The surface covered by this binder lay mostly along one helix of an acyl carrier protein from Desulfovibrio, where exposed leucine and isoleucine side chains formed a greasy ridge bordered by serines and charged residues. The binder was a 70-residue minibinder that laid its first and third helices against that ridge. All structures and binding outcomes described here were predicted by computation, and none was measured in an experiment.

Target sequence: MTHDPILHGVCTVIAEVLDLDAATLTAETYVFRDLDTESIDLLEYSIGMGRHFGIRMQDSVAFLKDLRVHIAHADSQAEDTNEEQLGGEQFTGNQSNLPHARRDQRITHLRTVYPHLTEERLAAMLDDLAASTNARPVLRIGDIAAYVRHALKK

Starting binder sequence: SNDEEYYYMLRKLKDLVERYEEAAEEGSDEVEEVKREYRKFKPEFYERIKGHKDYEYAKELMEKFEEYAQ

Backbone model:
């Protein structure tokens, strides 16, 4: 199988912080749902990864801290666009209010905030959030690895 | 200082970080209260742990939280 040294390094750091076997971790592992991660552990991950990769972590981006805030922001922008196009009419058929249009606008906005994540990954995150009312953050180890890979290109 | 005091102060930090995370995720005004409590907590934290062998790591955690919570 393809070897990914960035994913391996991310798993190694997380395993050290949580005292786990790194071999049990994959890109699909949920950081909160699958692991016993507390909020302070994220700071330790950040310190460990910063030292391991020689980068400065932007934790709010790397760990999707404000994901729901950015989704709400995207929804607000979509509503503003609809008002401009419709001149304030509220009971006409508005194609911009369809679930698919809102989803596309969310992904477009999230791409500007999380340039390290693909449209496909962002779509999967939105589906994941919609499928659970009690879901903890949708953050996966692979998302952190994508952030680190993106940061190392600088 | 001894390990009991160190772990006590770390637990208080953990609680502040958790409160911050929950408040920030919800968009709650509680974020500002946590920041105010942190500002009072910070000098006490450093004073009570500065003799501990892990002082520099704990200082790095505090600095990282400050970046995270800005």
């Amino acid at each position: 199988m393809t070897h990914d040294p960035i994913l391996h390094g991310v798993c190694t750091v997380i395993a050290e912080v949580l005292d786990l076997d790194a071999a049990t971790l994959t890109a699909e592992t949920y950081v909160f749902r699958d692991l016993d991660t507390e909020s302070i552990d994220l700071l330790e991950y950040s310190i460990g990864m910063g030292r391991h990769f020689g980068i400065r972590m932007q934790d709010s981006v790397a760990f999707l801290k404000d994901l729901r805030v950015h989704i709400a922001h995207a929804d607000s922008q979509a509503e503003d666009t609809n008002e401009e196009q419709l001149g304030g009419e509220q009971f006409t058929g508005n194609q911009s209010n369809l679930p698919h249009a809102r989803r596309d606008q969310r992904i477009t906005h999230l791409r500007t905030v999380y340039p390290h994540l693909t449209e496909e990954r962002l779509a999967a995150m939105l589906d994941d959030l919609a499928a659970s009312t009690n879901a903890r953050p949708v953050l996966r180890i692979g998302d952190i690895a994508a952030y680190v890979r993106h940061a190392l290109k600088k | 200082s001894n390990d009991e005091e160190y772990y006590y102060m770390l637990r208080k930090l953990k609680d502040l970080v958790e409160r911050y995370e929950e408040a920030a995720e919800e968009g709650s005004d509680e974020v500002e209260e946590v920041k105010r409590e942190y500002r009072k907590f910070k000098p006490e934290f450093y004073e009570r742990i500065k003799g501990h062998k892990d002082y520099e790591y704990a200082k790095e955690l505090m600095e990282k939280f400050e970046e995270y919570a800005q």

At the outset, the binder's first helix faced target residues E38, S39, I40 and L43, while its third helix ran across L43, E44, S46 and I47 and reached R51, M57, D59 and K65. Mutations always refer to the binder. Each variant was built on, and compared with, the best design so far, called the baseline.

Judged against the starting baseline, V17T conferred greatly diminished predicted binding. Binder V17 had nestled against target S39, I40 and L43, and with threonine there the complex could not be modelled with confidence. Threonine has nearly the shape of valine but trades a methyl group for a hydroxyl, so the likely trouble was a polar group pressed into a hydrophobic patch.

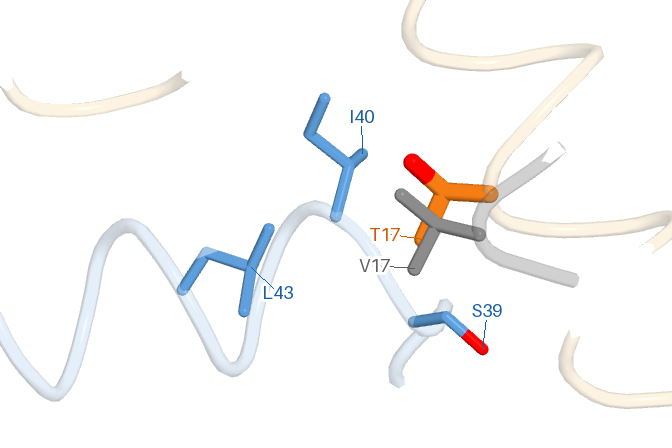
V17T beside target S39, I40 and L43, with the old side chain in gray, the new one in orange and target residues in blue. Throughout, dashed lines are the polar contacts of just the one model drawn; the text follows the consensus of the predictions, so the two can differ.

The short version for E18V+E60A: likely worse binding. On the first helix, E18 had hydrogen-bonded to the backbone of target S39, despite lying near the similarly charged E38, and valine made no lasting contact. On the third helix, A60 still touched target I47 but lacked the glutamate's salt bridge to R51. New contacts from binder L61 to E44 and from binder Y68 to D59 did not compensate. Either mutation could have been responsible.

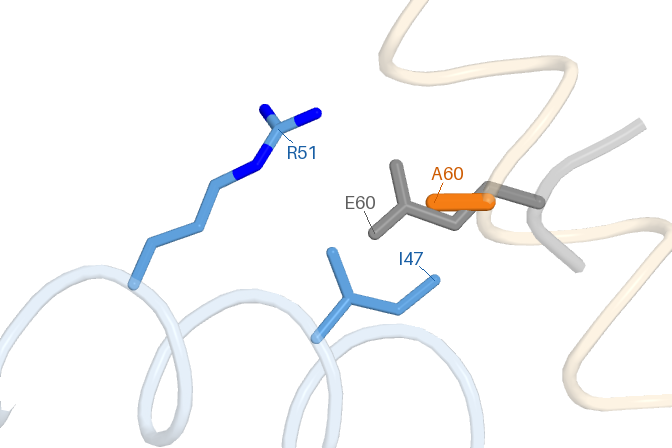
E60A with target I47 and R51.

The modelled interaction between the target and the K14F variant suffered badly. Binder K14 had done two jobs, resting against target I40 and forming a salt bridge with E38. Phenylalanine is hydrophobic enough for the first but has no charge for the second, and no reliable binding arrangement emerged.

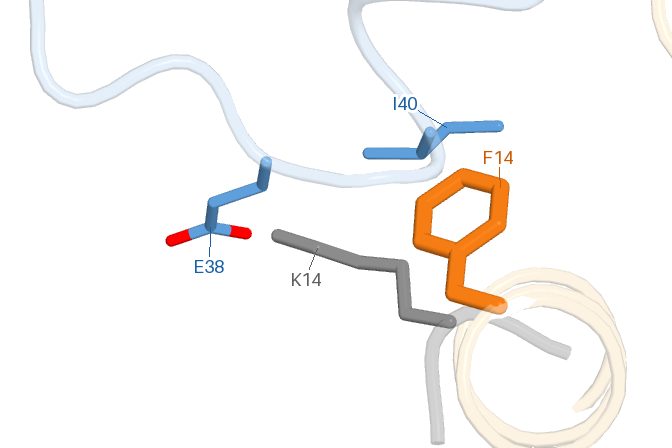
K14F with target E38 and I40.

Our calculations indicated that K14Y strongly disfavored complex formation. Tyrosine adds a hydroxyl that could in principle hydrogen-bond to target E38, yet the binder's placement was again uncertain. A neutral donor on a rigid ring was apparently a poor substitute for a charge on a flexible chain.

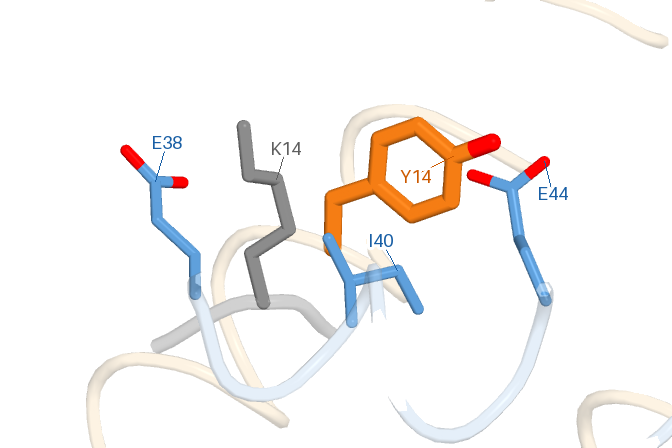
K14Y near target E38, I40 and E44.

Relative to the baseline, K14V conferred much weaker predicted binding, also without a trustworthy model of the complex. Valine is small, so aromatic bulk could not explain every result at this position. All three replacements removed lysine's positive charge and its long, flexible reach, which suggested that one or both mattered beside target E38 and I40.

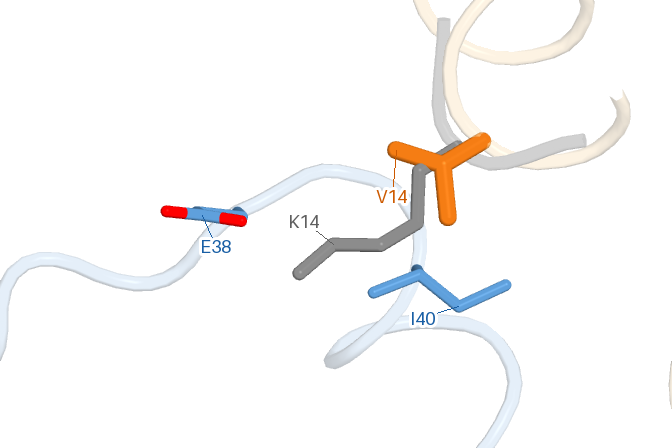
K14V with target E38 and I40.

In brief, E18L+K64W meant likely far worse binding. Binder K64, on the third helix, had stretched across target L43, S46 and I47, hydrogen-bonded to S46 and the M57 backbone, and paired with D59. Tryptophan could hardly reproduce that network, and leucine could not supply E18's hydrogen bond to S39. With no dependable model of the complex, the two effects could not be separated.

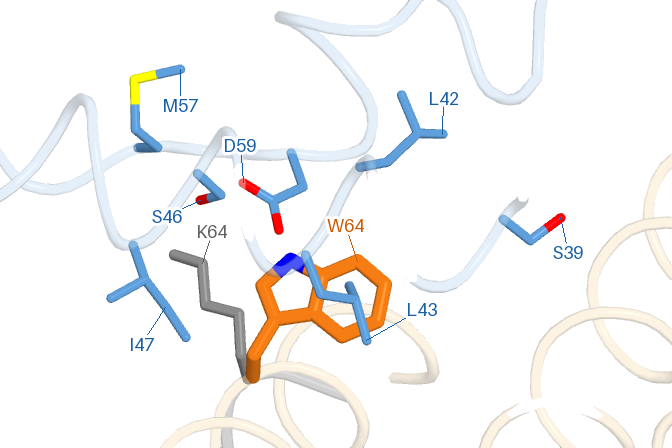
K64W, laid onto the earlier design's pose, among target residues including L43, S46, I47, M57 and D59.

With E18K+L61V, the predicted interaction suffered. K18 removed the like-charge pairing with target E38, but only grazed S39 where the glutamate had made a hydrogen bond. On the third helix, V61 kept leucine's contacts with target L43 and I47 and added I40, while binder E21 gained a salt bridge to target K65. Valine is shorter and less suited to a helix than leucine, but the contacts did not clearly explain the decline.

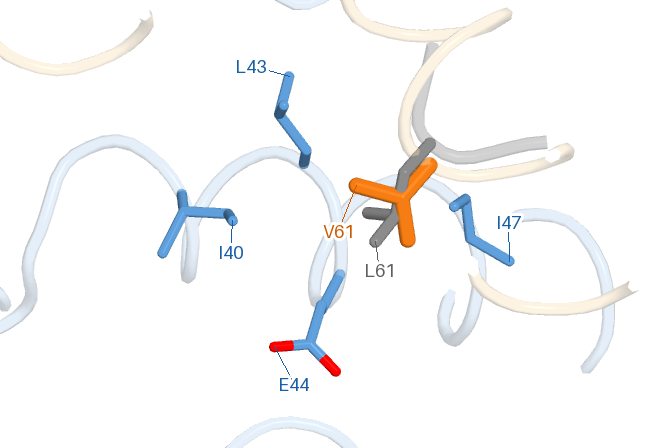
L61V with target I40, L43, E44 and I47.

The calculations indicated that Y57F heavily disfavored the complex. This mutation removed only a hydroxyl from the third helix. The ring still lay against target E44 and I47, but its hydrogen bond to E44 was gone, and a new backbone hydrogen bond from binder Y68 to target K65 did not make up for it. So small a change pointed to the hydroxyl itself, probably because it gave E44 a partner where a bare ring only shielded the carboxylate from water.

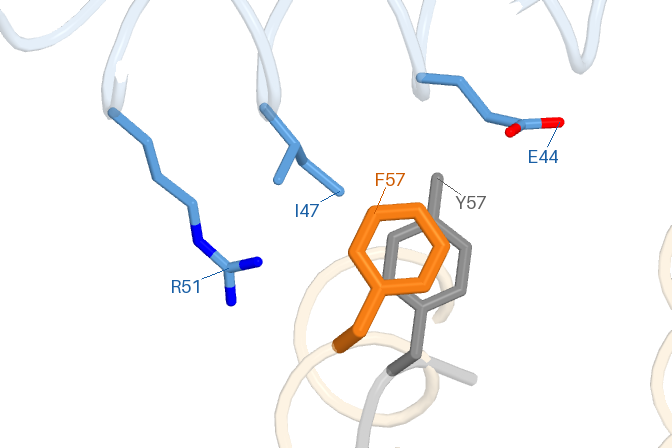
Y57F with target E44, I47 and R51.

Compared with the baseline, V17H+K64V conferred sharply diminished predicted binding. Histidine put a larger, polar ring where V17 had met target S39, I40 and L43. Valine at binder position 64 had neither the length nor the charge to engage S46, M57 and D59 as lysine had. The model could not settle on a complex, and either change was a plausible cause.

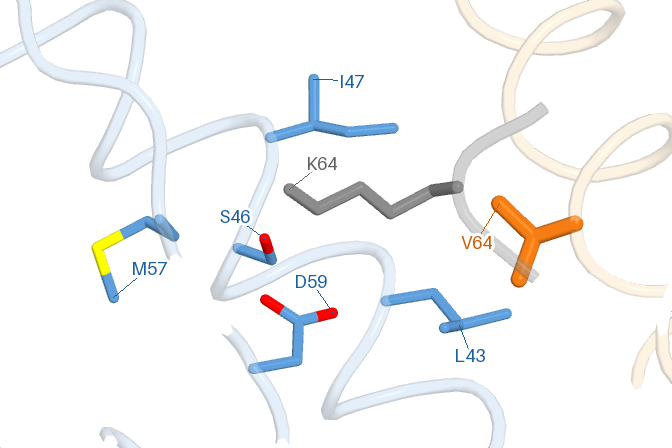
K64V with target L43, S46, I47, M57 and D59.

The short version for V17G+E25S: likely much worse binding. Glycine removed the side chain that had covered target I40 and L43, and it also tends to loosen helices. Binder E25, farther along the first helix, had merely brushed target R68. That made V17G the likelier reason that no convincing complex formed, although it was not tested alone.

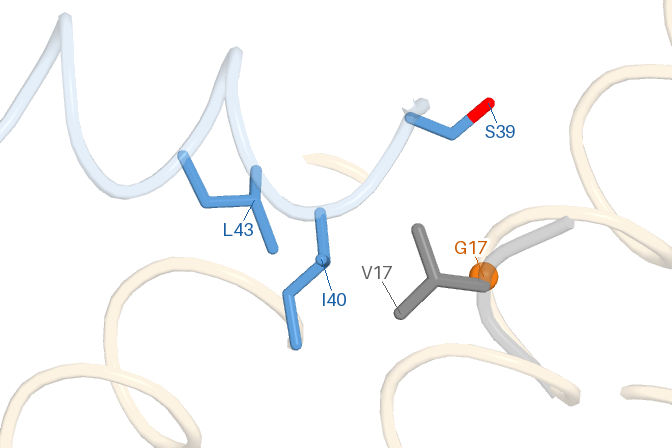
V17G, laid onto the earlier design's pose, with target S39, I40 and L43.

The computed interaction between the target and the E18P variant suffered. Proline only skimmed target S39, losing the glutamate's hydrogen bond to its backbone, although binder E21 picked up a hydrogen bond to S39. Proline also lacks the amide hydrogen that a helix needs, so the cost may have come from strain as well as from the lost contact.

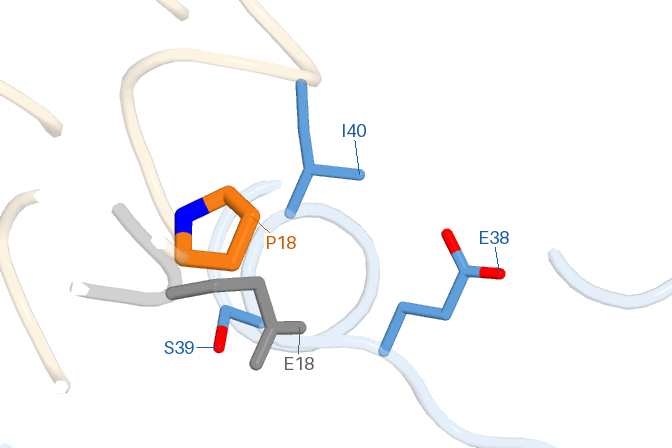
E18P with target E38, S39 and I40.

Our calculations indicated that E18V+E21R strongly disfavored complex formation. Both binder glutamates had contacted target S39, E18 through a hydrogen bond and E21 by resting against it, and without them the binding arrangement was unresolved. E18V had appeared earlier in a milder decline, casting suspicion on R21, whose positive charge may have been unwelcome near target K65. The pair did not prove this.

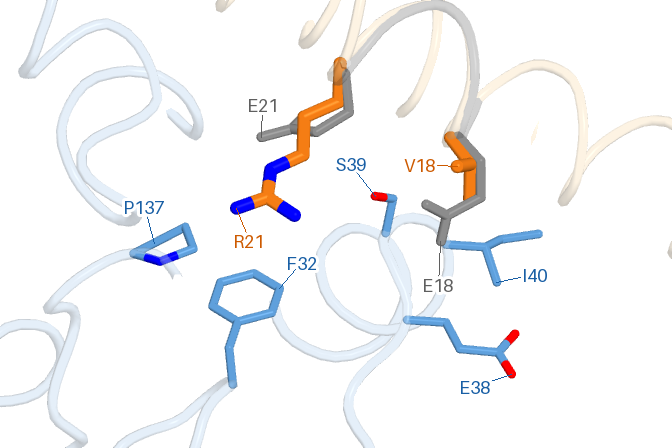
E18V+E21R, laid onto the earlier design's pose, near target F32, E38, S39, I40 and P137.

Judged against the baseline, K64R conferred improved predicted binding, and it was carried forward. Arginine kept the contacts with target L43 and I47, the hydrogen bonds to S46 and the M57 backbone, and the salt bridge to D59. Binder Y68 also gained a backbone hydrogen bond to target K65. Arginine's broad guanidinium group can serve several acceptors at once, which may have outweighed its new proximity to the positively charged target R56.

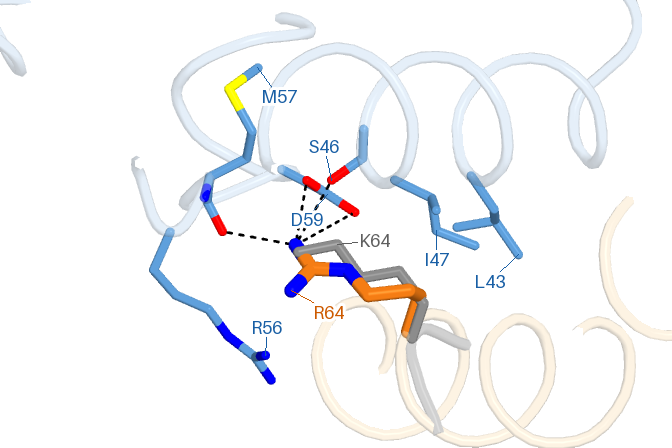
K64R with target L43, S46, I47, R56, M57 and D59.

In short, E21L meant likely far worse binding than the new baseline. Binder E21 had leaned on target S39, and leucine left no credible model of the complex. The loss of such a modest contact hardly explained the result, but the surroundings, including target K65, were polar and perhaps ill suited to a purely hydrocarbon side chain.

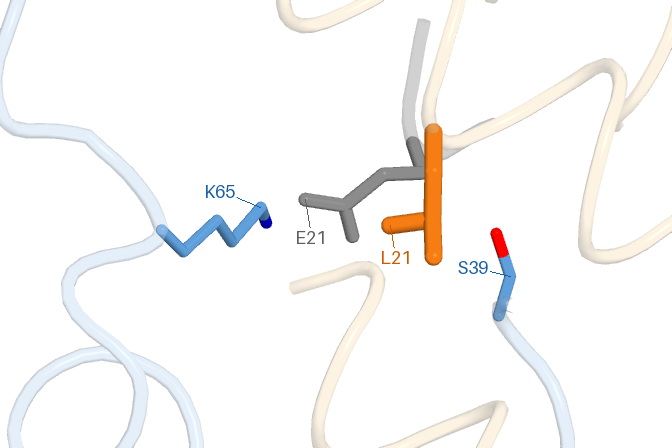
E21L with target S39 and K65.

The modelled interaction benefited from E21D, which joined K64R in the baseline. Aspartate retained the contact with target S39 and added both a hydrogen bond to it and a salt bridge to target R136. It keeps the negative charge that leucine and arginine lacked, and its shorter chain probably held the carboxylate in a better place for the serine.

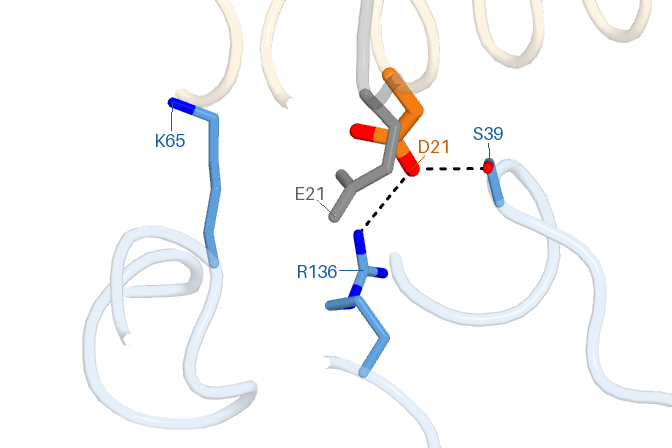
E21D with target S39, K65 and R136.

The calculations indicated that R64Q greatly disfavored binding. Glutamine still lay across target L43 and I47 and hydrogen-bonded to S46 and D59, but the salt bridge to D59 and the bond to the M57 backbone disappeared. The first helix changed too: binder D21 gained a salt bridge to K65, while binder L13, E18 and Y20 lost contacts with I40, S39 and K65, respectively. Hydrogen bonding without a positive charge seemed insufficient here.

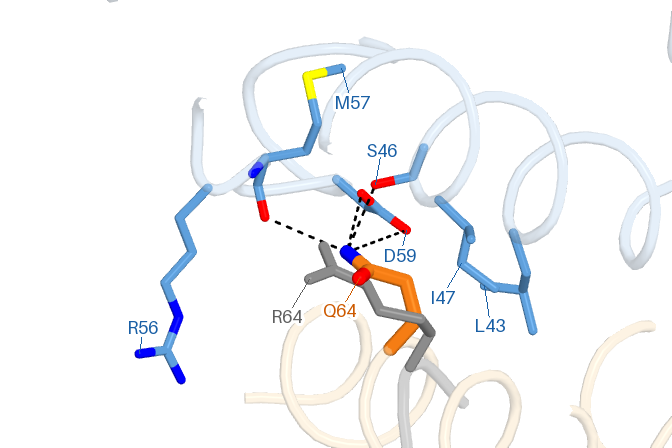
R64Q with target L43, S46, I47, R56, M57 and D59.

Against the baseline, E18K+E25R conferred greatly improved predicted binding, and both mutations were kept. Binder E25 had rested on target R136, whereas R25 lay against F32, K65 and P137 and hydrogen-bonded to the backbone of F63 and L64. Arginine suits such a site, having a flat face for packing and donors for backbone carbonyls. Binder A24 also gained contact with K65, although binder D21 lost its bridge to R136 and binder L61 its contact with E44.

K18 gave up a hydrogen bond to target S39 and only brushed E38 and S39. The contacts therefore suggested R25 as the main contributor, but it was never tested alone, and a positive charge near E38 may also have helped.

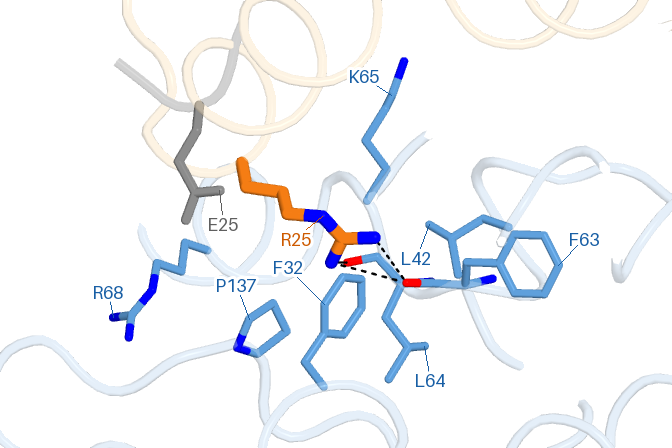
E25R among target residues including F32, F63, L64, K65 and P137.

The short version for Y68Q: likely much worse binding. Near the end of the third helix, Y68 had spread across target L43, D59, S60 and K65, with a backbone hydrogen bond to K65. Glutamine offered only a hydrogen bond to K65. Binder D21 gained a bridge to that lysine, but binder Y20 and A24 lost touch with it, and binder V17 came off I40. The broad ring probably helped seat the whole interface.

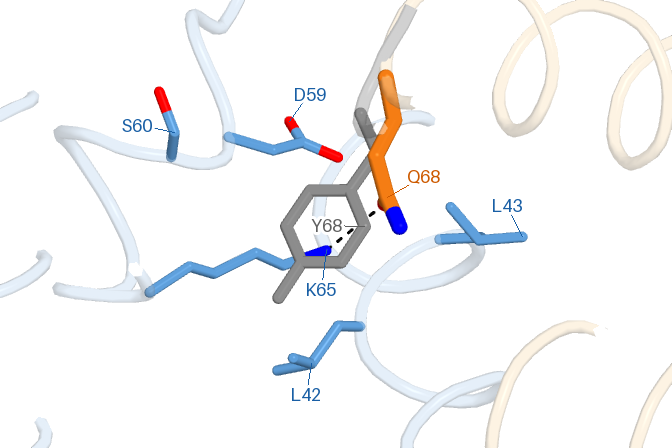
Y68Q with target L42, L43, D59, S60 and K65.

With R64K+Y68M, the predicted interaction suffered. Lysine preserved the contacts with target L43, S46, I47 and D59 but lost those with R56 and the M57 backbone. Methionine barely reached L43 and K65, which tyrosine had covered. Binder K14 also lost contact with target E38, as did binder Y20 and A24 with K65. Both mutations may have contributed, in keeping with the earlier preferences for arginine and tyrosine.

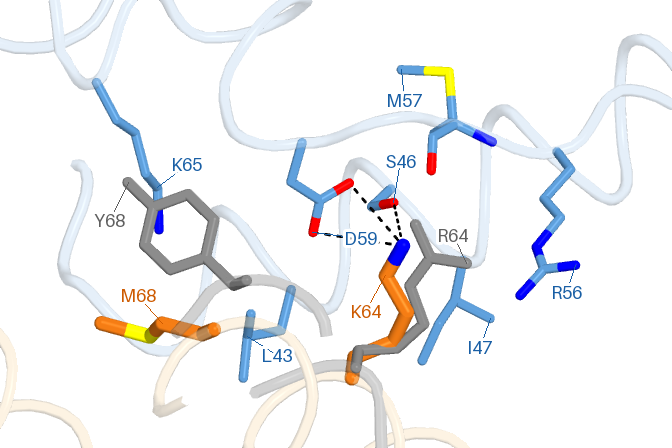
R64K+Y68M with target residues including L43, S46, M57, D59 and K65.

The best design overall was E18K+E21D+E25R+K64R. Its predicted binding was far better than that of the starting design, and its interface was modelled with confidence.

Final binder sequence: SNDEEYYYMLRKLKDLVKRYDEAAREGSDEVEEVKREYRKFKPEFYERIKGHKDYEYAKELMERFEEYAQ

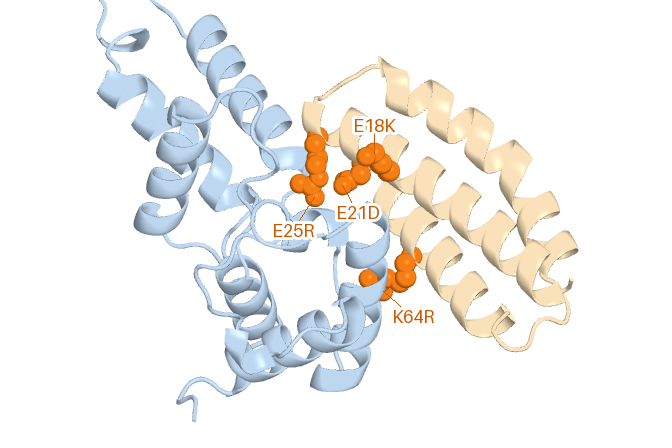
The whole final complex, with the target in pale blue, the binder in pale orange and the side chains that differ from the start as orange spheres.

Taken together, the predictions favored hydrophobic cover for the target's I40, L43 and I47 ridge, supplied by binder L13, V17 and L61, with closely matched partners around it. On the binder's first helix, they favored lysine at 14 beside E38 and I40, aspartate at 21 for S39, and arginine at 25 reaching the F63 and L64 backbone, in company with lysine at 18. On the third helix, they favored tyrosine at 57 for E44, arginine at 64 for S46, M57 and D59, and tyrosine's broad ring at 68 over L43 and K65. Glutamate at 60, paired with R51, was retained on less direct evidence. The changes they argued against were adding polarity at 17, putting proline at 18, removing the charge at 14, 21 or 64, and giving up the hydroxyl at 57 or the ring at 68.